Mutations in an antibody Fv modelled against a translation initiation inhibitor

The binder covered a largely nonpolar helical surface on the target, a translation initiation inhibitor from Pseudomonadota. Alanine and proline side chains lay at the centre of this patch, with a glutamine and several acidic residues around its rim. All structures and outcomes described here were computed, and experiments might show different effects on binding.

Target sequence: MTIQRIEPGARMSGAVVHGNIVYLSGQVGREGDDVQTQARTALAEVDRLLEKAGSHKSRILQATLWLADMADFPAMNPVWEAWIDPANPPARATGEARLAAPGLKFEVIVVAALND

Starting Fv sequences: VH: DVQLQESGPSLVKPSQTLSLTCSVTGDLTSVFVWSWIRKFPGNRLEYMGYVSFSGRAKYNPSLKSRISITRDTSKNQYYLDLNSVTTEDTATYYCANLGFDYWGQGTLVTVSA VL: DIVLTQSPATLSVTPGNSVSLSCRASQSVSNVLHWYQQKSHESPRLLIKYASQRESGIPSRFSGSGSGTDFTLSINSVETEDFGMYFCQQVYSFPFTFGGGTKLEIK

Co-folded model of the target and the binder:
């Protein structure tokens, strides 16, 4: 099976497809935005990359959510719940992590199946 | 289910440190962040701060130089220390989870000479 | 800090009638606003989370609405057990803040 790289850059791809599975790079929002805006920005990028890979949020298998500060969980979680396909919720894990830049509050890492 | 219970002295003298314990029992997977909240006479509620499972704490700026929230995960307890108290710190003190669906019963702390 | 203003401060009602309680935020809190009931000598009891989601075990006569800056708690057909204090809380931005409360009392 061929490995397909979507939006490859010098050090990472936006997404990588192998077999029937797509692996997205971690998606973040803009430093300085509040956590809800960062989550919306990151999830919109997930939607865009999944579409480009021939997938959809209803096909997400696993989602890992990182918060820089767990105090942001109450504000973040409604954005997530409004975004997901309620008929096909992914296997989600949420935790605390120091993110790559100090102004980042949210990161999402998605693994999905391709569309049938 | 999670049960939270506050304990500590009911009377503290001005300039002393107020120290309270929140004991947690039940399903601990739903308590990642331990909060302290107080209710003043006259029904004003104030969120004081939290400590996370990792030990990271964040405090209301109104209290930042006087407050410390810590935890002992081996005992499932977390602690409030409020330094240099005055009569204005007289309140009922509550612990709660981040979802705010579980609260302790509250403990009244009176600050007086 | 985000200021929450509750009105009215006191609301007198005859059991069986319906009431609405207001909470207004000084800036948008999206829908990240909770409502609590607190009776004398008790802890706050979460009624409504995220503006409109009724907590498990809360009677259907309680409902919430609003987003952004204007929020409403509605109680249809008030029962005698509903009298007490009601608070709103924003959990959108740290430090989390509470409204000043509305006292619901028998008319």
């Amino acid at each position: 099976m061929t490995i397909q790289r979507i939006e490859p850059g010098a050090r990472m791809s936006g997404a990588v497809v192998h077999g029937n599975i797509v692996y997205l790079s971690g998606q973040v929002g803009r430093e300085g935005d509040d956590v809800q805006t960062q989550a919306r920005t990151a999830l919109a990028e997930v939607d865009r990359l999944l579409e480009k890979a021939g997938s959809h949020k209803s096909r997400i298998l696993q989602a890992t959510l990182w918060l820089a500060d767990m105090a942001d969980f109450p504000a973040m979680n409604p954005v997530w719940e409004a975004w997901i396909d309620p008929a096909n919720p992914p296997a989600r894990a949420t935790g605390e992590a120091r993110l790559a830049a100090p102004g980042l509050k949210f990161e999402v890492i998605v693994v999905a199946a391709l569309n049938d | 289910d999670v049960q939270l219970q506050e304990s500590g002295p009911s009377l503290v003298k001005p300039s002393q440190t107020l120290s309270l314990t929140c004991s947690v029992t039940g399903d601990l997977t739903s308590v990642f962040v331990w909060s302290w909240i107080r209710k003043f006479p006259g029904n004003r509620l104030e969120y004081m701060g939290y400590v996370s499972f990792s030990g990271r704490a964040k405090y209301n700026p109104s209290l930042k130089s006087r407050i410390s929230i810590t935890r002992d995960t081996s005992k499932n307890q977390y602690y409030l220390d409020l330094n240099s108290v005055t009569t204005e710190d007289t309140a009922t003190y509550y612990c709660a989870n981040l979802g705010f669906d579980y609260w302790g019963q509250g403990t009244l702390v009176t600050v007086s000479a | 800090d985000i200021v929450l203003t509750q009105s009215p401060a006191t609301l007198s009602v005859t059991p069986g009638n319906s009431v609405s309680l207001s909470c207004r935020a000084s800036q948008s809190v999206s829908n990240v606003l909770h409502w609590y009931q607190q009776k004398s000598h008790e802890s706050p009891r979460l009624l409504i989370k995220y503006a409109s989601q009724r907590e498990s075990g809360i009677p259907s006569r309680f409902s919430g609405s609003g987003s952004g800056t204007d929020f409403t708690l509605s109680i249809n057909s008030v029962e005698t057990e509903d009298f007490g204090m009601y608070f709103c809380q924003q959990v959108y931005s740290f430090p989390f803040t509470f409204g000043g409360g509305t006292k619901l009392e028998i008319k």

Heavy-chain and light-chain residues carry the prefixes H: and L:, and target residues have none. Numbering is sequential along each chain rather than by an antibody scheme.

In the starting model, H:L98, L:V32, L:Y50 and L:V91 surrounded P74, while H:Y50 and L:F96 rested against A71. At the rim, H:K58 formed a salt bridge with D69, and hydrogen bonds joined H:Y50 to D69, H:S54 to E96, L:S30 to Q36 and L:Y92 to D34. Each variant was made from, and compared with, the best design to that point, called the current lead.

Variant 1. L:V32A shortened a CDR-L1 valine that lay against P74 and A75 on the target helix. The variant scored far below the starting design, which remained the current lead. No reliable binding arrangement was predicted, so the alanine's contacts could not be assigned. Proline and alanine project little from a helix, and the two methyl groups of valine may have been needed to fill the space beside them.

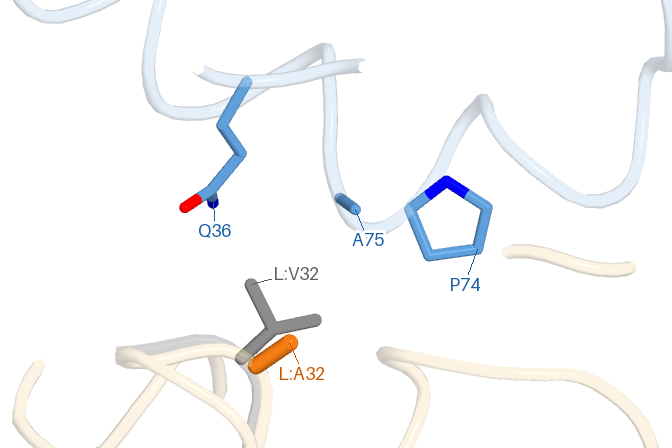
L:V32A is shown near Q36, P74 and A75, with the old side chain in gray, the new one in orange and target residues in blue. The close-ups each come from a single predicted structure, whose polar contacts are dashed; the text counts only contacts that most of the models share.

Variant 2. H:R56K was combined with L:Y50W. The CDR-H2 arginine had only grazed A68, D69 and E96, whereas the CDR-L2 tyrosine had hydrogen-bonded to the P74 backbone and leaned on P74 and P78. Together the mutations scored far below the current lead and were discarded. The model could not place the Fv with confidence. Lysine retains the charge of arginine, while tryptophan adds bulk and removes the hydroxyl, making L:Y50W the likelier cause, although the two effects were not separated.

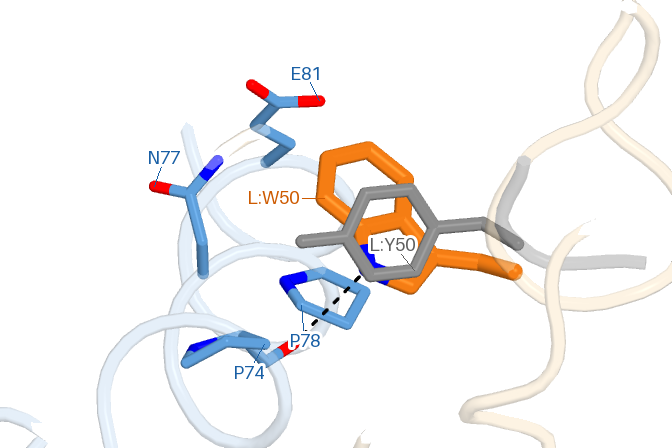
L:Y50W is shown with P74, N77, P78 and E81.

Variant 3. H:V33L lengthened a CDR-H1 side chain that had made only marginal contact with M70. This variant scored above the current lead and replaced it. The leucine now sat against M70, suggesting that its extra carbon closed a gap to the flexible, nonpolar methionine. Other contacts shifted as well: H:Y50 gained a hydrogen bond to the A71 backbone, L:F94 met A71, and L:Y50 lost its nonpolar contact with P74 while keeping its hydrogen bond.

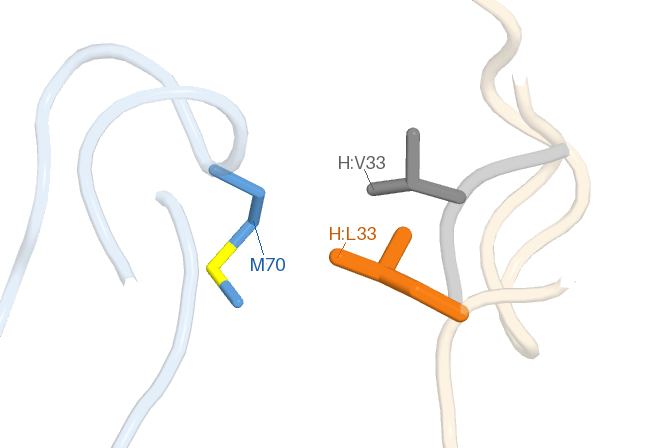
H:V33L is shown beside M70.

Variant 4. H:Y50W and L:S30N were introduced together. The CDR-H2 tyrosine had rested on A71 and hydrogen-bonded to both D69 and the A71 backbone, and the CDR-L1 serine had hydrogen-bonded to Q36. The pair scored below the current lead, and neither mutation was retained. Tryptophan touched M70 but reproduced none of the tyrosine's contacts. Asparagine bonded to both D34 and Q36, and L:Y50 regained its nonpolar contact with P74. The interactions lost at H:50 plausibly outweighed these gains.

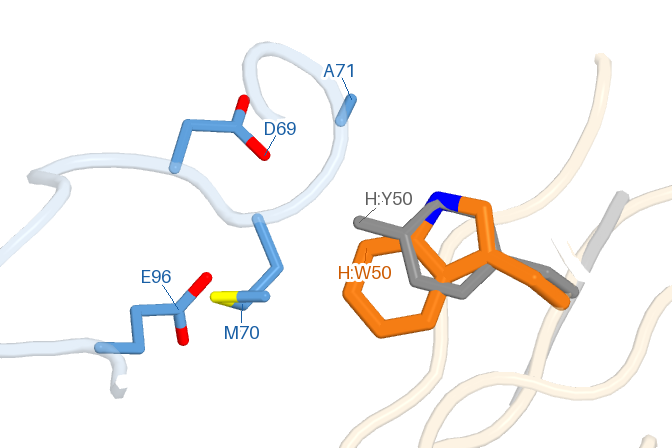
H:Y50W is shown with D69, M70, A71 and E96.

Variant 5. L:V91Y put a large aromatic side chain in place of a CDR-L3 valine that contacted P74. It scored far below the current lead and was dropped. The prediction gave no dependable complex. Because several binder residues already converged on P74, there may have been too little room for a rigid ring and its hydroxyl.

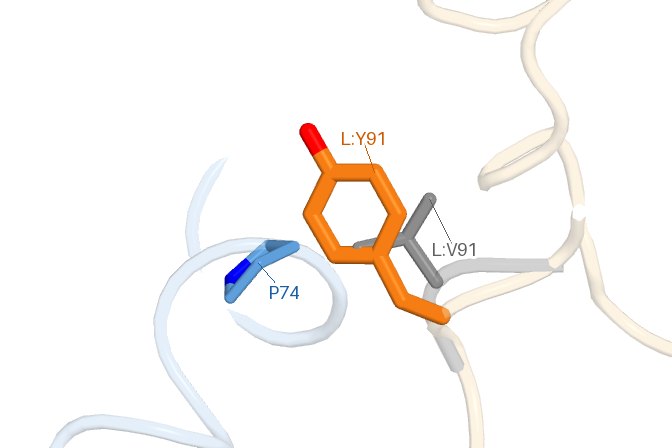
L:V91Y is shown next to P74.

Variant 6. L:S30N was made alone, replacing the serine that hydrogen-bonded to Q36. The result scored above the current lead, and the mutation was carried forward with H:V33L. Asparagine kept a hydrogen bond to Q36, added close contact with that residue and formed another hydrogen bond to D34. Its longer side chain, with an amide able to both donate and accept, appeared well suited to this polar edge. Since variant 4 had the same parent, its decline could now be attributed to adding H:Y50W.

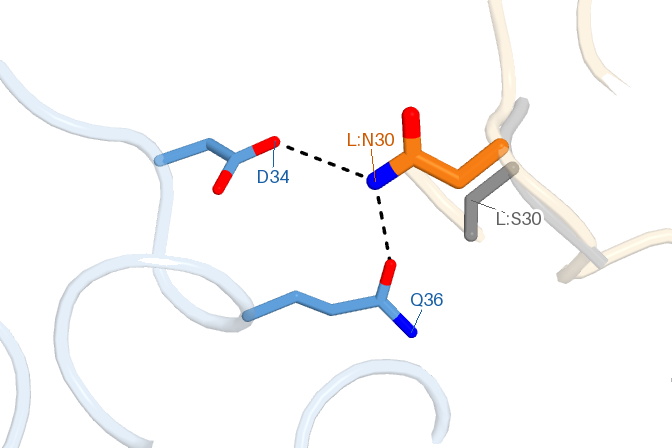
L:S30N is shown with D34 and Q36.

Variant 7. L:Y50F was paired with L:F94L. The tyrosine had hydrogen-bonded to the P74 backbone and lain against P78, and the CDR-L3 phenylalanine had covered A71. This combination scored far below the current lead and was set aside. Its position on the target was too uncertain for contacts to be read. Either the missing hydroxyl or the smaller side chain over A71 could have been responsible.

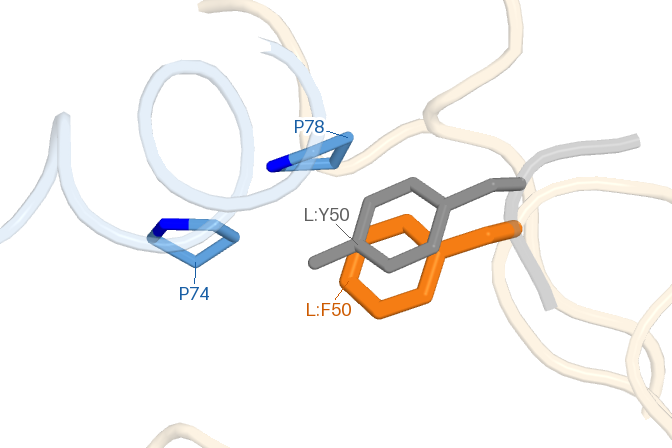
L:Y50F, one of the two mutations, is shown with P74 and P78.

Variant 8. L:Y50F alone removed just the hydroxyl from the tyrosine that bonded to the P74 backbone and contacted P78. The variant scored far below the current lead, so tyrosine stayed. Phenylalanine still met P78, and H:Y50 picked up a contact with M70, but the backbone hydrogen bond was gone. Proline has no amide hydrogen to donate, so P78 can leave the carbonyl of P74, one helical turn earlier, without its usual partner. The tyrosine hydroxyl may have satisfied that carbonyl.

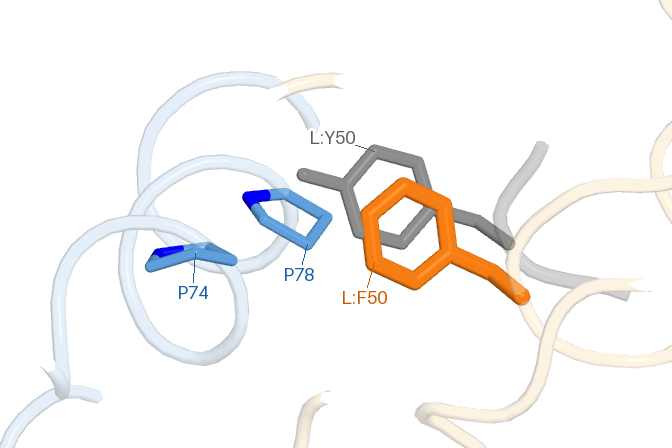
L:Y50F is shown beside P74 and P78.

Variant 9. L:Y50F was combined with L:F94Y, removing a hydroxyl from the residue that touched P78 and the P74 backbone, and adding one to the ring over A71. Relative to the current lead, the pair scored far below and was not adopted. The two rings kept their contacts with P78 and A71, respectively, but neither formed a hydrogen bond to the target. L:Y50F had been sufficient for a large drop, so the result showed only that L:F94Y did not rescue it.

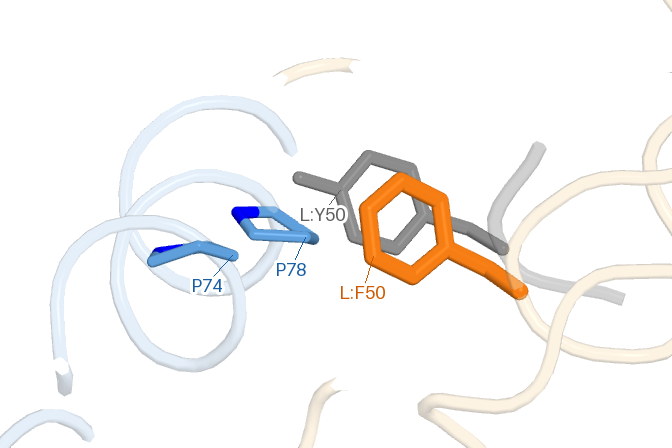
L:Y50F, made here alongside L:F94Y, is shown with P74 and P78.

Variant 10. H:G99E and L:V91L altered the two CDR3 loops. The glycine had no consistent contact with the target, and the valine lay against P74. The double mutant scored above the current lead and succeeded it, with both mutations retained. Glutamate only brushed F73, while leucine maintained the P74 contact. A slightly longer aliphatic side chain may have fitted the proline more closely without the bulk of tyrosine, but neither mutation was tested alone and the credit could not be divided.

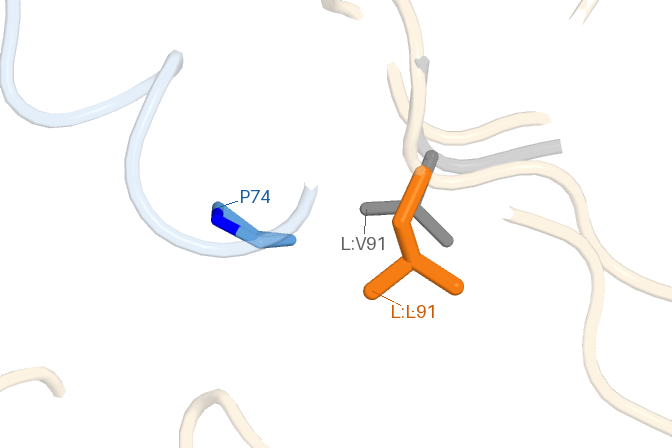
L:V91L is shown against P74.

Variant 11. L:Q53T replaced a CDR-L2 glutamine that had no persistent contact with the target. It scored about level with the current lead, which was kept. Threonine likewise made no lasting contact, as would be expected for an exchange of polar residues outside the interface.

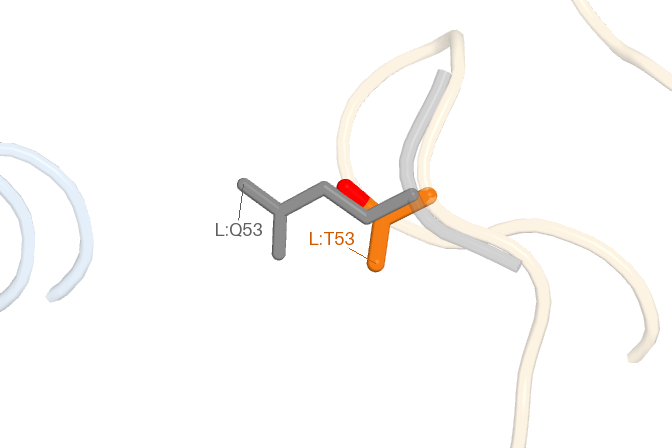
L:Q53T is shown with no target residue close enough to be drawn.

Variant 12. H:E99N substituted a shorter, neutral side chain for the CDR-H3 glutamate that skimmed F73. The variant scored about the same as the current lead, and glutamate remained. Asparagine had no regular contact with the target. Neither the negative charge nor the faint F73 contact therefore seemed important, although a benefit from replacing the original glycine was still possible.

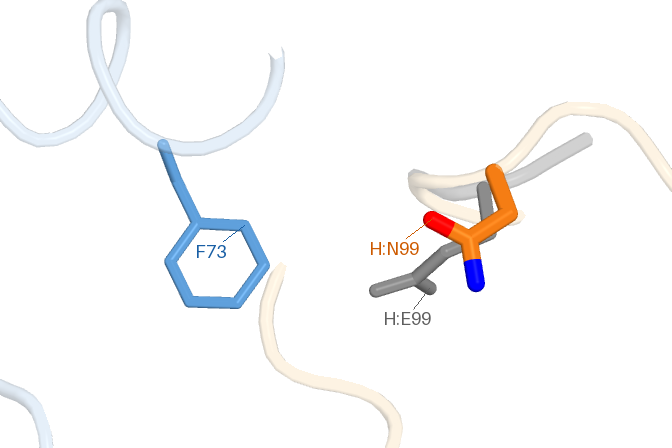
H:E99N is shown near F73.

Variant 13. L:L91F exchanged the CDR-L3 leucine on P74 for phenylalanine. This scored below the current lead, and leucine was retained. The ring still contacted P74, so no lost interaction explained the decline. Taken with L:V91Y on an earlier lead, the result suggested that this space accommodated branched aliphatic side chains more readily than flat aromatic ones.

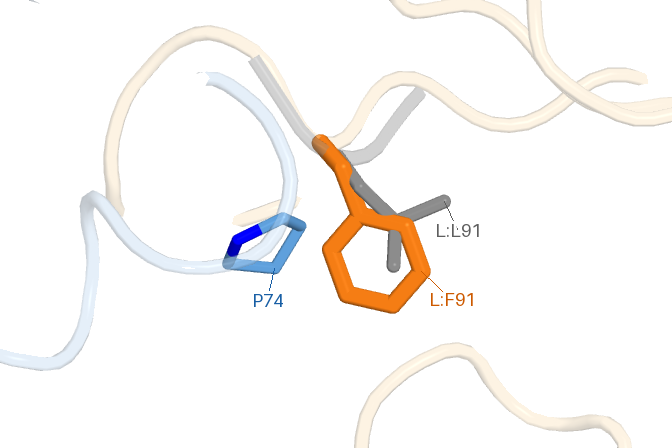
L:L91F is shown beside P74.

Variant 14. L:N31D introduced a negative charge at a CDR-L1 asparagine that hydrogen-bonded to Q36. The variant scored on a par with the current lead and was not carried forward. Aspartate preserved the bond, probably because either side chain can accept a hydrogen from the glutamine amide. Elsewhere, H:F32 lost contact with F73, without an evident net cost.

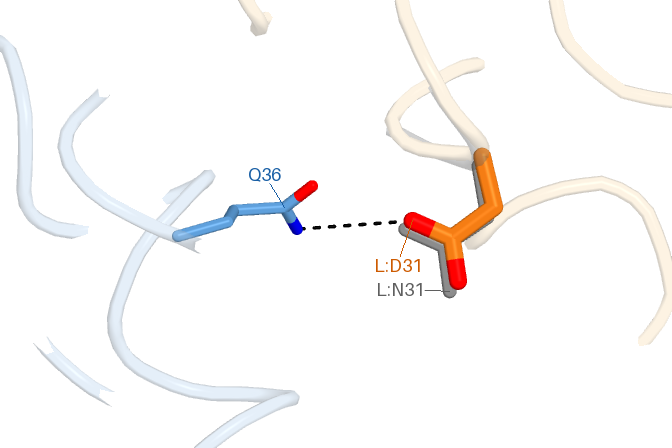
L:N31D is shown with Q36.

Variant 15. H:F32L replaced the CDR-H1 phenylalanine that rested against F73. Little separated it from the current lead, which stayed in place. Leucine touched both F73 and M70. A nonpolar side chain apparently sufficed here without ring-to-ring contact, and reaching an additional residue brought no clear advantage.

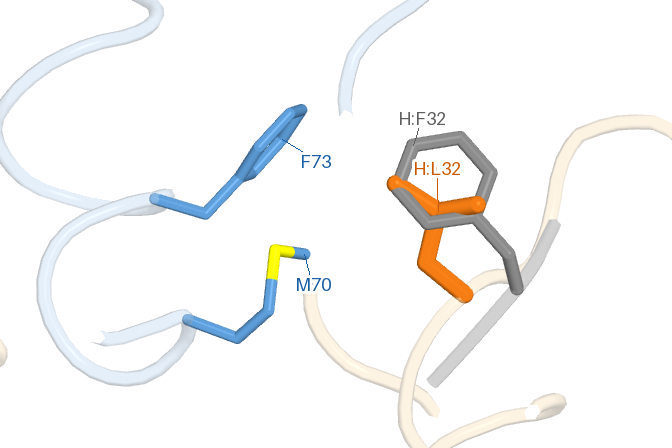
H:F32L is shown with M70 and F73.

Variant 16. H:Y50D placed an aspartate where the CDR-H2 tyrosine contacted M70 and A71 and hydrogen-bonded to the A71 backbone. The variant scored far below the current lead and was rejected. No well-defined complex emerged. The mutation removed a ring and a hydrogen-bond donor while putting negative charge near D69 and a nonpolar surface, any of which could have been unfavorable.

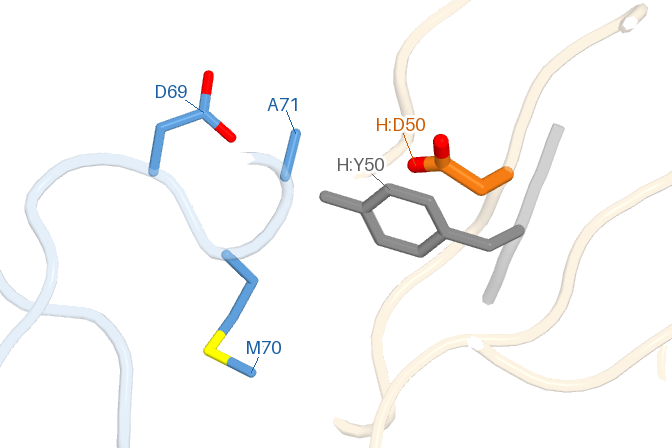
H:Y50D is shown with D69, M70 and A71.

Variant 17. H:Y50V and L:Y50L made both CDR2 tyrosines aliphatic. H:Y50 had contacted M70 and A71, L:Y50 had contacted P78, and they had bonded to the backbones of A71 and P74, respectively. The variant scored below the current lead, which was unchanged. Valine made no sustained target contact, leucine kept only P78, and L:F94 lost touch with A71. Loss of both backbone hydrogen bonds probably contributed. The contacts did not explain why the decline was smaller than for L:Y50F alone, though the parents differed.

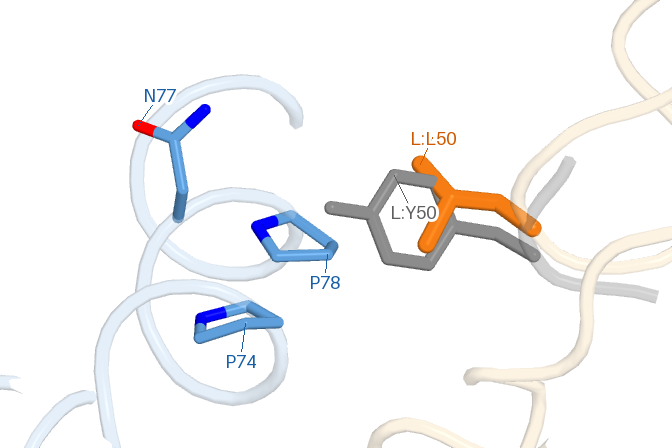
L:Y50L is shown with P74, N77 and P78.

The best design overall was variant 10, which carried H:V33L, H:G99E, L:S30N and L:V91L. It scored far above the starting design, and its interface was predicted with confidence.

Final Fv sequences: VH: DVQLQESGPSLVKPSQTLSLTCSVTGDLTSVFLWSWIRKFPGNRLEYMGYVSFSGRAKYNPSLKSRISITRDTSKNQYYLDLNSVTTEDTATYYCANLEFDYWGQGTLVTVSA VL: DIVLTQSPATLSVTPGNSVSLSCRASQSVNNVLHWYQQKSHESPRLLIKYASQRESGIPSRFSGSGSGTDFTLSINSVETEDFGMYFCQQLYSFPFTFGGGTKLEIK

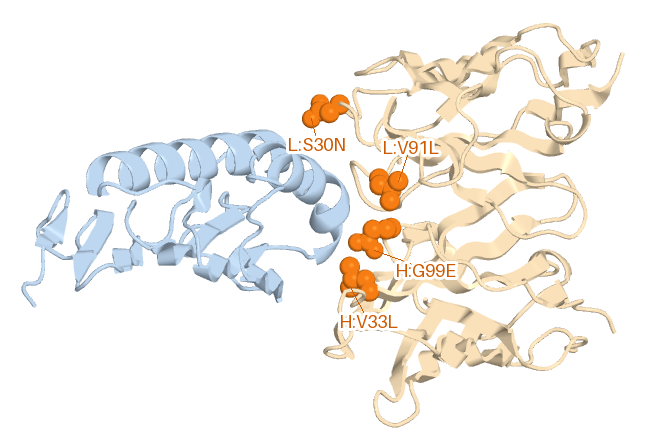
The whole final complex is shown with the target in pale blue, the binder in pale orange and the side chains that differ from the start as orange spheres.

Against this target, the predictions favored close nonpolar coverage of the helix from M70 to P78, together with hydrogen bonds to its backbone. Tyrosine was preferred at both H:50 and L:50, where it combined ring contacts with bonds to A71 and P74, respectively. Around these, the favored design used leucine at H:33 for M70, leucine at L:91 for P74 and valine at L:32 for A75. H:L98 lay against F73 and P74, L:F94 and L:F96 covered A71, and either phenylalanine or leucine served at H:32.

At the rim, the models favored asparagine at L:30 to bridge D34 and Q36, and accepted asparagine or aspartate at L:31. L:Y92 bonded to D34, while H:K58 and H:R56 formed salt bridges with D69 and E96, although these three residues were not tested individually. L:53 and H:99 tolerated the polar exchanges tried. The changes to avoid, according to the predictions, were replacing either CDR2 tyrosine at position 50, shrinking L:V32 to alanine and placing an aromatic ring at L:91.